Scientist: The target is Programmed cell death protein 5, from Paramecium.

Target sequence: MDQLDQKQLEQLKQQQAQKEQMEEIKKSILTQILTPEAKQRLANIKLVKPEKAELIEVQLCQWAKQGKITNQLSEDELIKLLEAAEGQKKQETKVTFQRRKLSSDDDDDI

Starting binder: SSESDEEAYERWFFRFFDENPDFFERLKRLYERLRNQDVDGLSDEQREQKEEFLDFFKDFLEFQEKYYDKYLRRKREREEEESQ

A model of the two together, with the target as the first chain:
Amino acid sequence: MDQLDQKQLEQLKQQQAQKEQMEEIKKSILTQILTPEAKQRLANIKLVKPEKAELIEVQLCQWAKQGKITNQLSEDELIKLLEAAEGQKKQETKVTFQRRKLSSDDDDDI
Amino acid sequence: SSESDEEAYERWFFRFFDENPDFFERLKRLYERLRNQDVDGLSDEQREQKEEFLDFFKDFLEFQEKYYDKYLRRKREREEEESQ
Repeated sequence: MDQLDQKQLEQLKQQQAQKEQMEEIKKSILTQILTPEAKQRLANIKLVKPEKAELIEVQLCQWAKQGKITNQLSEDELIKLLEAAEGQKKQETKVTFQRRKLSSDDDDDI
Repeated sequence: SSESDEEAYERWFFRFFDENPDFFERLKRLYERLRNQDVDGLSDEQREQKEEFLDFFKDFLEFQEKYYDKYLRRKREREEEESQ
């Protein structure tokens, strides 16, 4: 039975701390751009389809940074966004938080 | 009626900042906390992910700051008018 040494445990704690801090920031951004009802819906979807919810979260955060969201998104608007994502060509998009160039949506793969 | 994206964004932000007065300062504290995190235990990939996220978040903060500064100016002007 292998046990983590103290150095490995400290590295795991740092990795977890980074993940938690980035999630806290994303949640703060989402609180600004989603109504409470939409935020609850997205949280529920994350329990069932976590990868899909994360892609939507990243897209929402990028739109907020670009100034493309001019009103809080309602639950209905979020549902329409989710339905549009299911209706698109199934492409996996590697989503990054870079602003160097616009990524093509045609590369979505599911 | 058609409203410019700038005017709509400004109106929404002012309402949001009225309802959430500490929001922008909290975002700045979260940014500084992540930026100051010790990276010795992170892989090269995690360090790169952190740098990309920090670049994104810095741009987001700068965009937010533009509207927060306008909000503070308008709020100060309103308070001065009420005091006179």

Colleague: All structures and binding effects here are computed predictions, and experiments might show something different.

Scientist: Could the binder substitution Leu30Phe weaken the interaction with the target?

Colleague: Yes, it likely weakens it. In binder helix 2, either side chain rests against the target's Glu24 and Ile25. But with the ring, the binder loses Arg26's hydrogen bond, Arg33's salt bridge and Trp12's contact with target Ile69. The extra bulk may displace its neighbours.

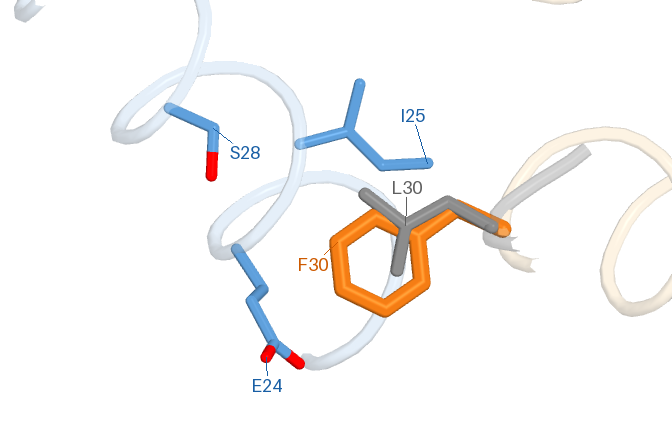
Leu30Phe beside target Glu24, Ile25 and Ser28, with the old side chain gray, the new one orange and target residues blue. In every panel, a dashed line is a polar contact in that particular model; the description keeps to bonds found in a majority of the models.

Scientist: In the model, does Phe56Tyr tighten or loosen the complex?

Colleague: It loosens the modelled complex. From helix 3, Phe56 lies against the target's Ile29, Cys61, Lys65 and Phe97, while tyrosine keeps only Lys65. That largely nonpolar patch probably accommodates a hydroxyl poorly.

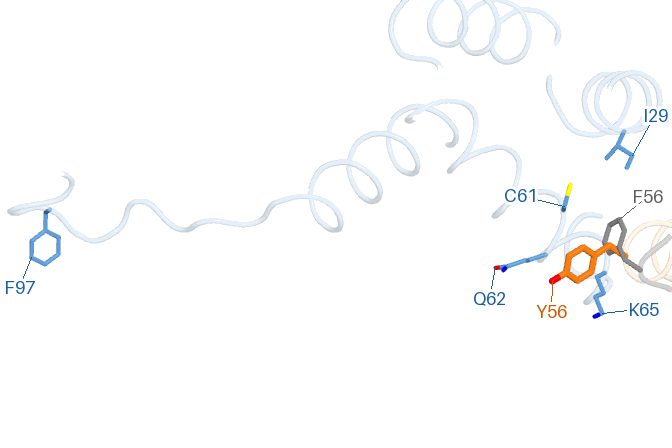
Phe56Tyr with target Ile29, Cys61, Lys65 and Phe97.

Scientist: If we swap in Arg33Lys, does the binder hold on any differently?

Colleague: Not really; the predicted hold is about the same. Lysine in helix 2 still touches the target's Gln21 but drops the salt bridge to Glu24, suggesting that this pairing contributes little.

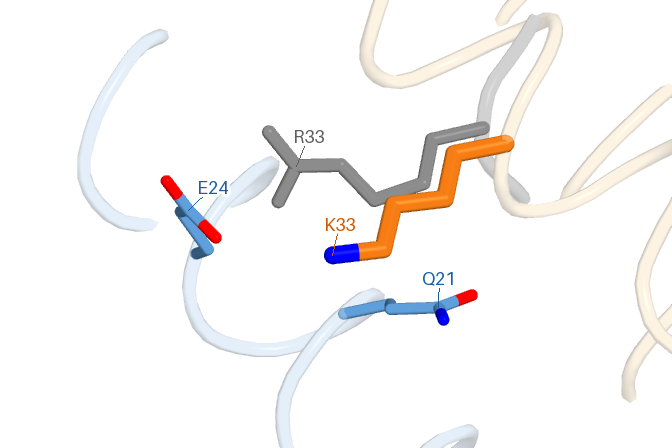
Arg33Lys with target Gln21 and Glu24.

Scientist: Is Phe23Ala an improvement over the template, our best design so far?

Colleague: No, it's a predicted step backward. The helix 2 ring covers the target's Ser28 and Gln32, whereas alanine makes no lasting contact. Binder Phe56 also loses target Ile29. A methyl group seems too small to fill this space.

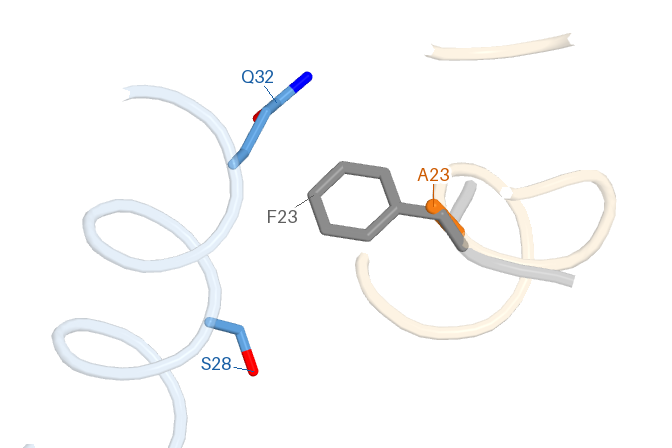
Phe23Ala with target Ser28 and Gln32.

Scientist: Does Leu42Trp weaken or strengthen the grip?

Colleague: Neither, the computed grip is essentially unchanged. In the loop after helix 2, leucine meets the target's Gln14, Gln15 and Gln18; tryptophan gives up Gln14. The binder gains contacts around target Gln18 and Gln21 but loses some between helix 1 and the target's loop, perhaps an even trade.

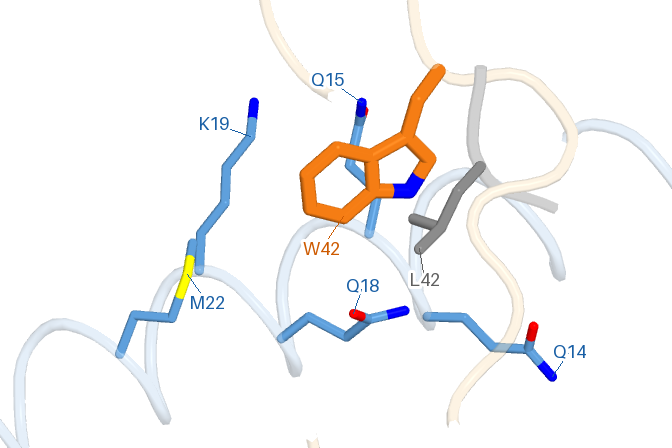
Leu42Trp with target Gln14, Gln15 and Gln18.

Scientist: Could Phe56Leu weaken the interaction?

Colleague: Yes, it likely does. Leucine touches only the target's Gln62, abandoning the patch phenylalanine occupies. Taken with the tyrosine result, this suggests the site needs both the ring's reach and a nonpolar tip.

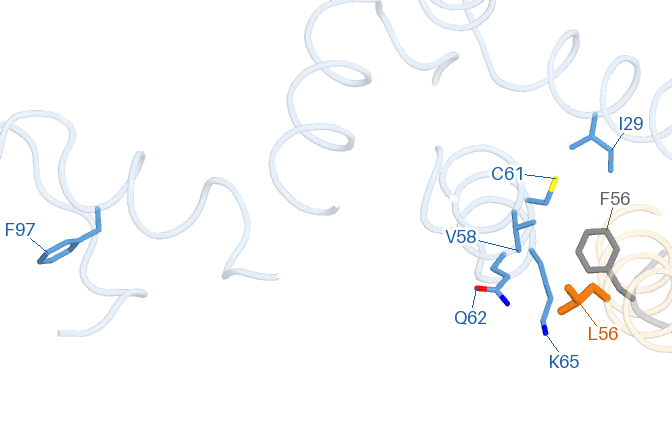
Phe56Leu with target Ile29, Cys61, Gln62, Lys65 and Phe97.

Scientist: Does Phe60Tyr tighten or loosen the complex?

Colleague: Neither; the modelled complex is about as tight. This helix 3 ring stays against the target's Ile29, Ala64 and Lys65, and the hydroxyl hydrogen-bonds to Gln32. Binder Trp12 meanwhile loses target Ile69 and Thr70, which may cancel the gain.

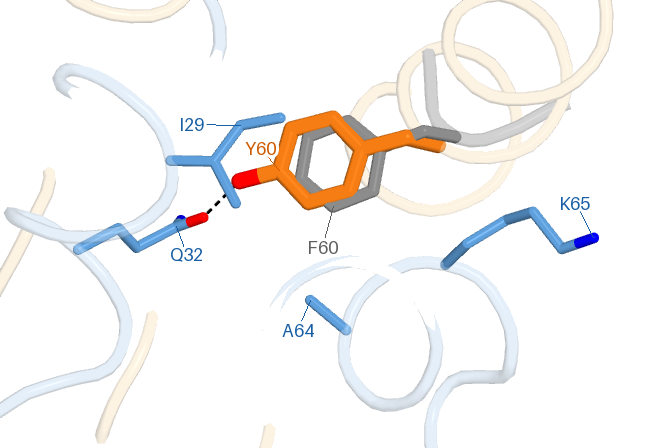
Phe60Tyr with target Ile29, Gln32, Ala64 and Lys65.

Scientist: With Leu34Val, does the binder hold on any differently?

Colleague: Yes, it is predicted to lose much of its hold. Leu34, in helix 2, fits among the target's Gln21, Met22 and Ile25. The shorter valine reaches only Gln21, and hydrogen bonds to target Ser28 and Gln18 disappear too. Leucine's fit against the two hydrophobic residues probably anchors this region.

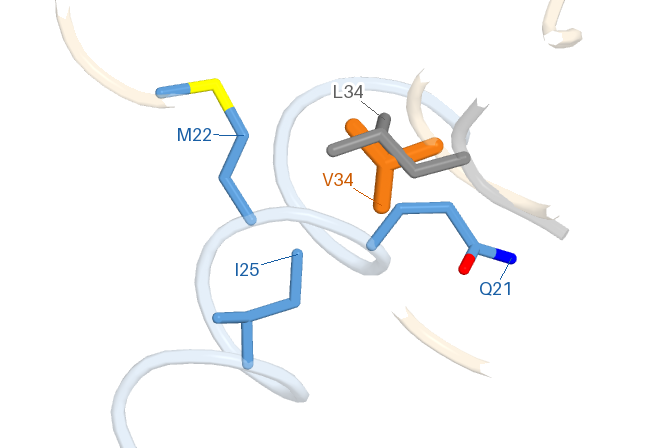
Leu34Val with target Gln21, Met22 and Ile25.

Scientist: Is Leu27Phe an improvement over the template?

Colleague: No, it's predicted to be on par. Leucine in helix 2 only grazes the target's Ser28, while phenylalanine reaches Ile25 and Ile29. However, binder Leu30 and Phe56 respectively lose those isoleucines, so the ring seems mostly to take over surface already covered.

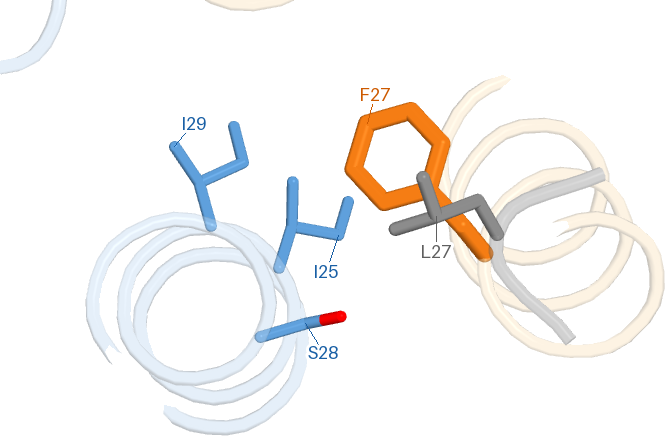
Leu27Phe with target Ile25, Ser28 and Ile29.

Scientist: Does Leu30Met weaken or strengthen the grip?

Colleague: Neither, the expected grip is much the same. Methionine keeps the target's Glu24 and Ile25, though binder Arg26 loses its hydrogen bond to Ser28. A flexible chain apparently fits where phenylalanine's rigid ring is awkward.

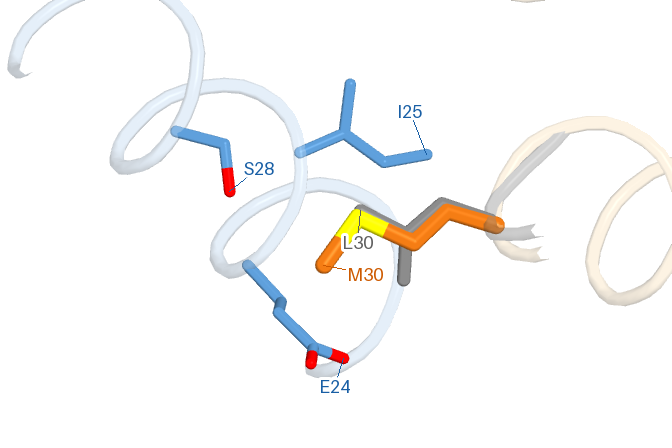
Leu30Met with target Glu24, Ile25 and Ser28.

Scientist: Could Leu34Arg weaken the interaction?

Colleague: Yes, it likely weakens it greatly. The variant has no reliable placement on the target, so its contacts can't be described. Putting a charge where leucine meets the target's Met22 and Ile25 is presumably costly.

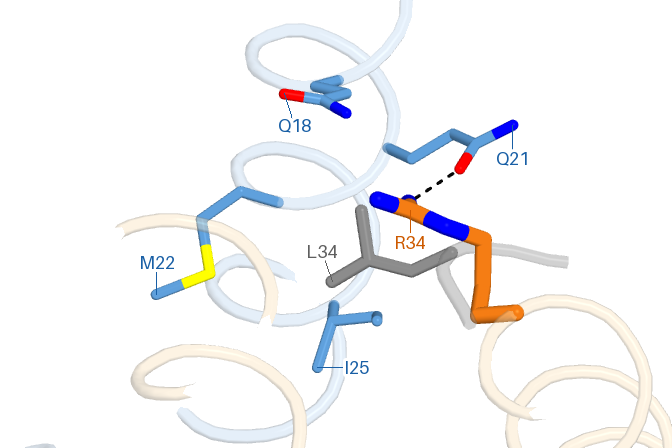
Leu34Arg with target Gln21, Met22 and Ile25.

Scientist: Does Ala8Arg tighten or loosen the complex?

Colleague: It tightens the modelled complex and becomes the template for later rounds. In helix 1, both alanine and arginine touch the target's Thr70, and binder Tyr9 now hydrogen-bonds to the backbone of target Lys68. The longer side chain may help seat the helix against that loop, though it forms no salt bridge with the target.

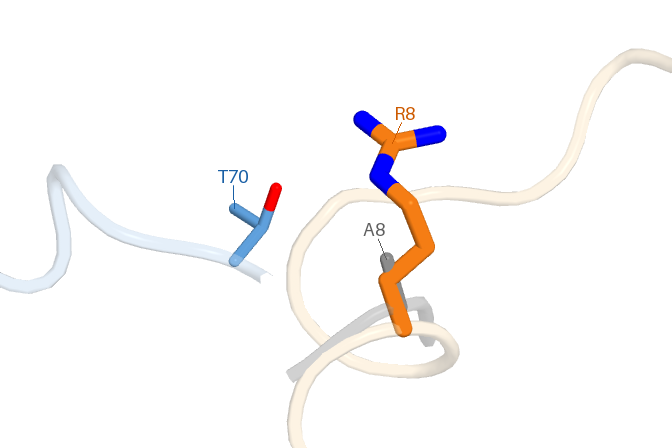
Ala8Arg with target Thr70.

Scientist: If we swap in Phe16Gln, does the hold change?

Colleague: Yes, the predicted hold is far weaker, with no dependable binding arrangement. Phe16, in helix 1, touches only the target's Gln32, so its contacts hardly explain so large a loss. The ring may also support the binder's own fold, which polar glutamine would do poorly.

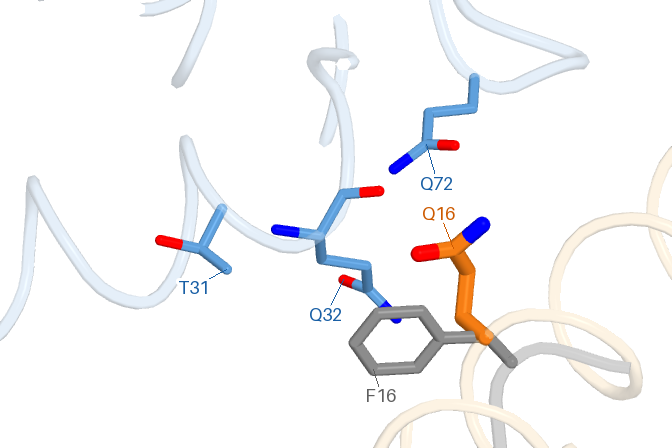
Phe16Gln, overlaid on the earlier design's pose, with target Thr31, Gln32 and Gln72.

Scientist: Is Phe53Met an improvement over the template?

Colleague: No, the prediction is a step backward. From helix 3, phenylalanine spans the target's Met22, Ile25 and Lys26, while methionine keeps only Met22. Being hydrophobic seems insufficient here without the ring's broad face.

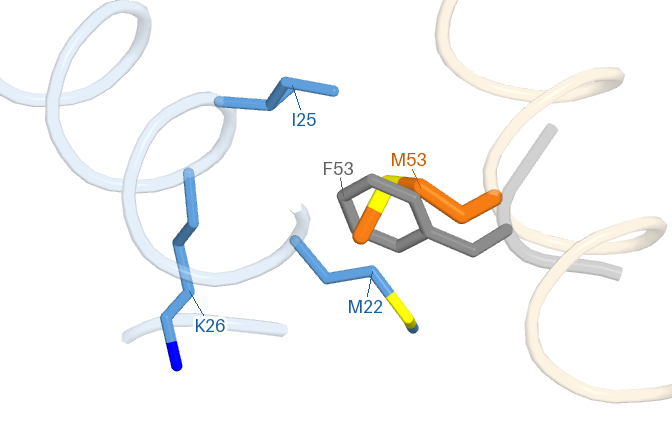
Phe53Met with target Met22, Ile25 and Lys26.

Scientist: Does Lys50Asn weaken or strengthen the grip?

Colleague: Neither, the computed grip stays similar. Lysine in helix 3 just brushes the target's Gln18, and asparagine meets Met22 instead. Binder Arg26 gains a salt bridge to target Glu24, while binder Arg8, Gln46 and Gln49 lose contacts. These shifts appear to balance out.

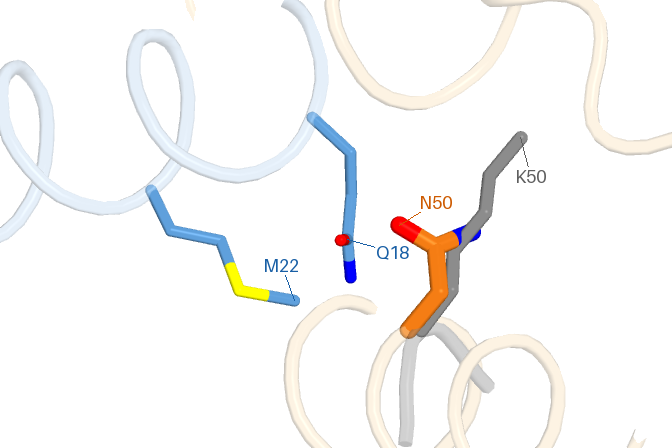
Lys50Asn with target Gln18 and Met22.

Scientist: Could Phe23Tyr weaken the interaction?

Colleague: Unlikely; it should strengthen it, and it becomes the template. The ring still covers the target's Ser28 and Gln32, and the hydroxyl hydrogen-bonds to the Ser28 backbone. Binder Tyr9 loses its bond to target Lys68, but keeping the coverage that alanine lacks while adding a polar anchor plausibly outweighs that.

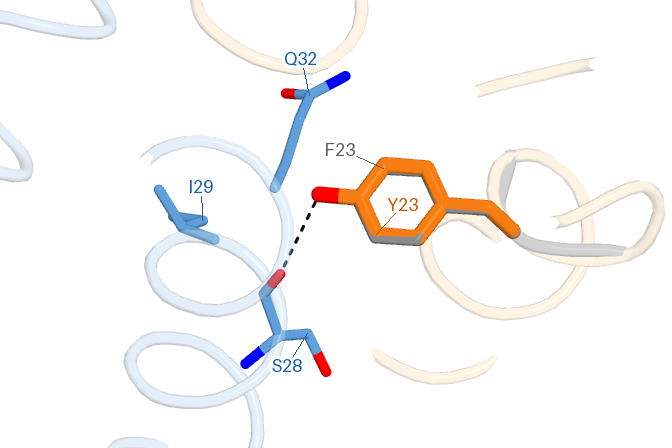
Phe23Tyr, with the old binder overlaid on the new pose, beside target Ser28, Ile29 and Gln32.

Scientist: Which design is best overall?

Colleague: The one carrying Ala8Arg+Phe23Tyr. It is predicted to bind far better than the starting design, and its interface is modelled with confidence.

Final binder: SSESDEERYERWFFRFFDENPDYFERLKRLYERLRNQDVDGLSDEQREQKEEFLDFFKDFLEFQEKYYDKYLRRKREREEEESQ

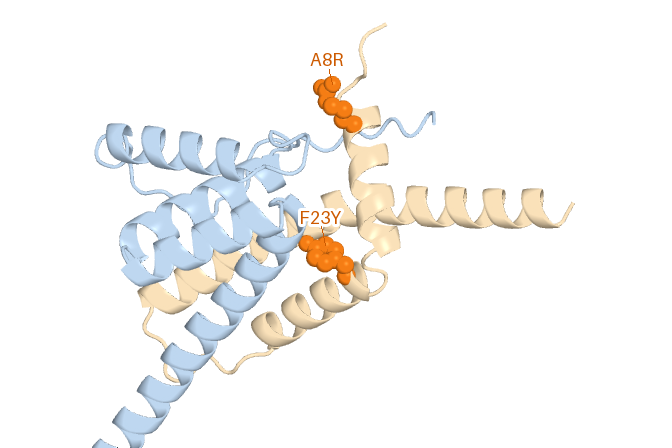
The whole final complex, with the target pale blue, the binder pale orange and side chains that differ from the start as orange spheres.

Scientist: So what does this target want from a binder?

Colleague: The predictions favor close hydrophobic coverage of the target's Met22, Ile25, Ile29 and Cys61. On the binder, that means leucine at 34, phenylalanine at 53 and 56, and leucine or methionine at 30, with either phenylalanine or tyrosine at 60. Near the target's Ser28 and Gln32, they favor keeping binder Phe16 and placing tyrosine at 23, where its hydroxyl finds a backbone partner.

Beside the target's Thr70 loop, arginine is preferred to alanine at binder position 8, although it makes no steady target contact in the final model. Binder Tyr9 and Trp12 line that loop, but neither is tested by substitution. Binder positions 27, 33, 42 and 50 tolerate the replacements tried.

The predictions argue most strongly against shortening or charging binder Leu34 and against making Phe16 polar. They also disfavor removing the rings at 23, 53 or 56, adding a hydroxyl at 56, or putting a ring at 30.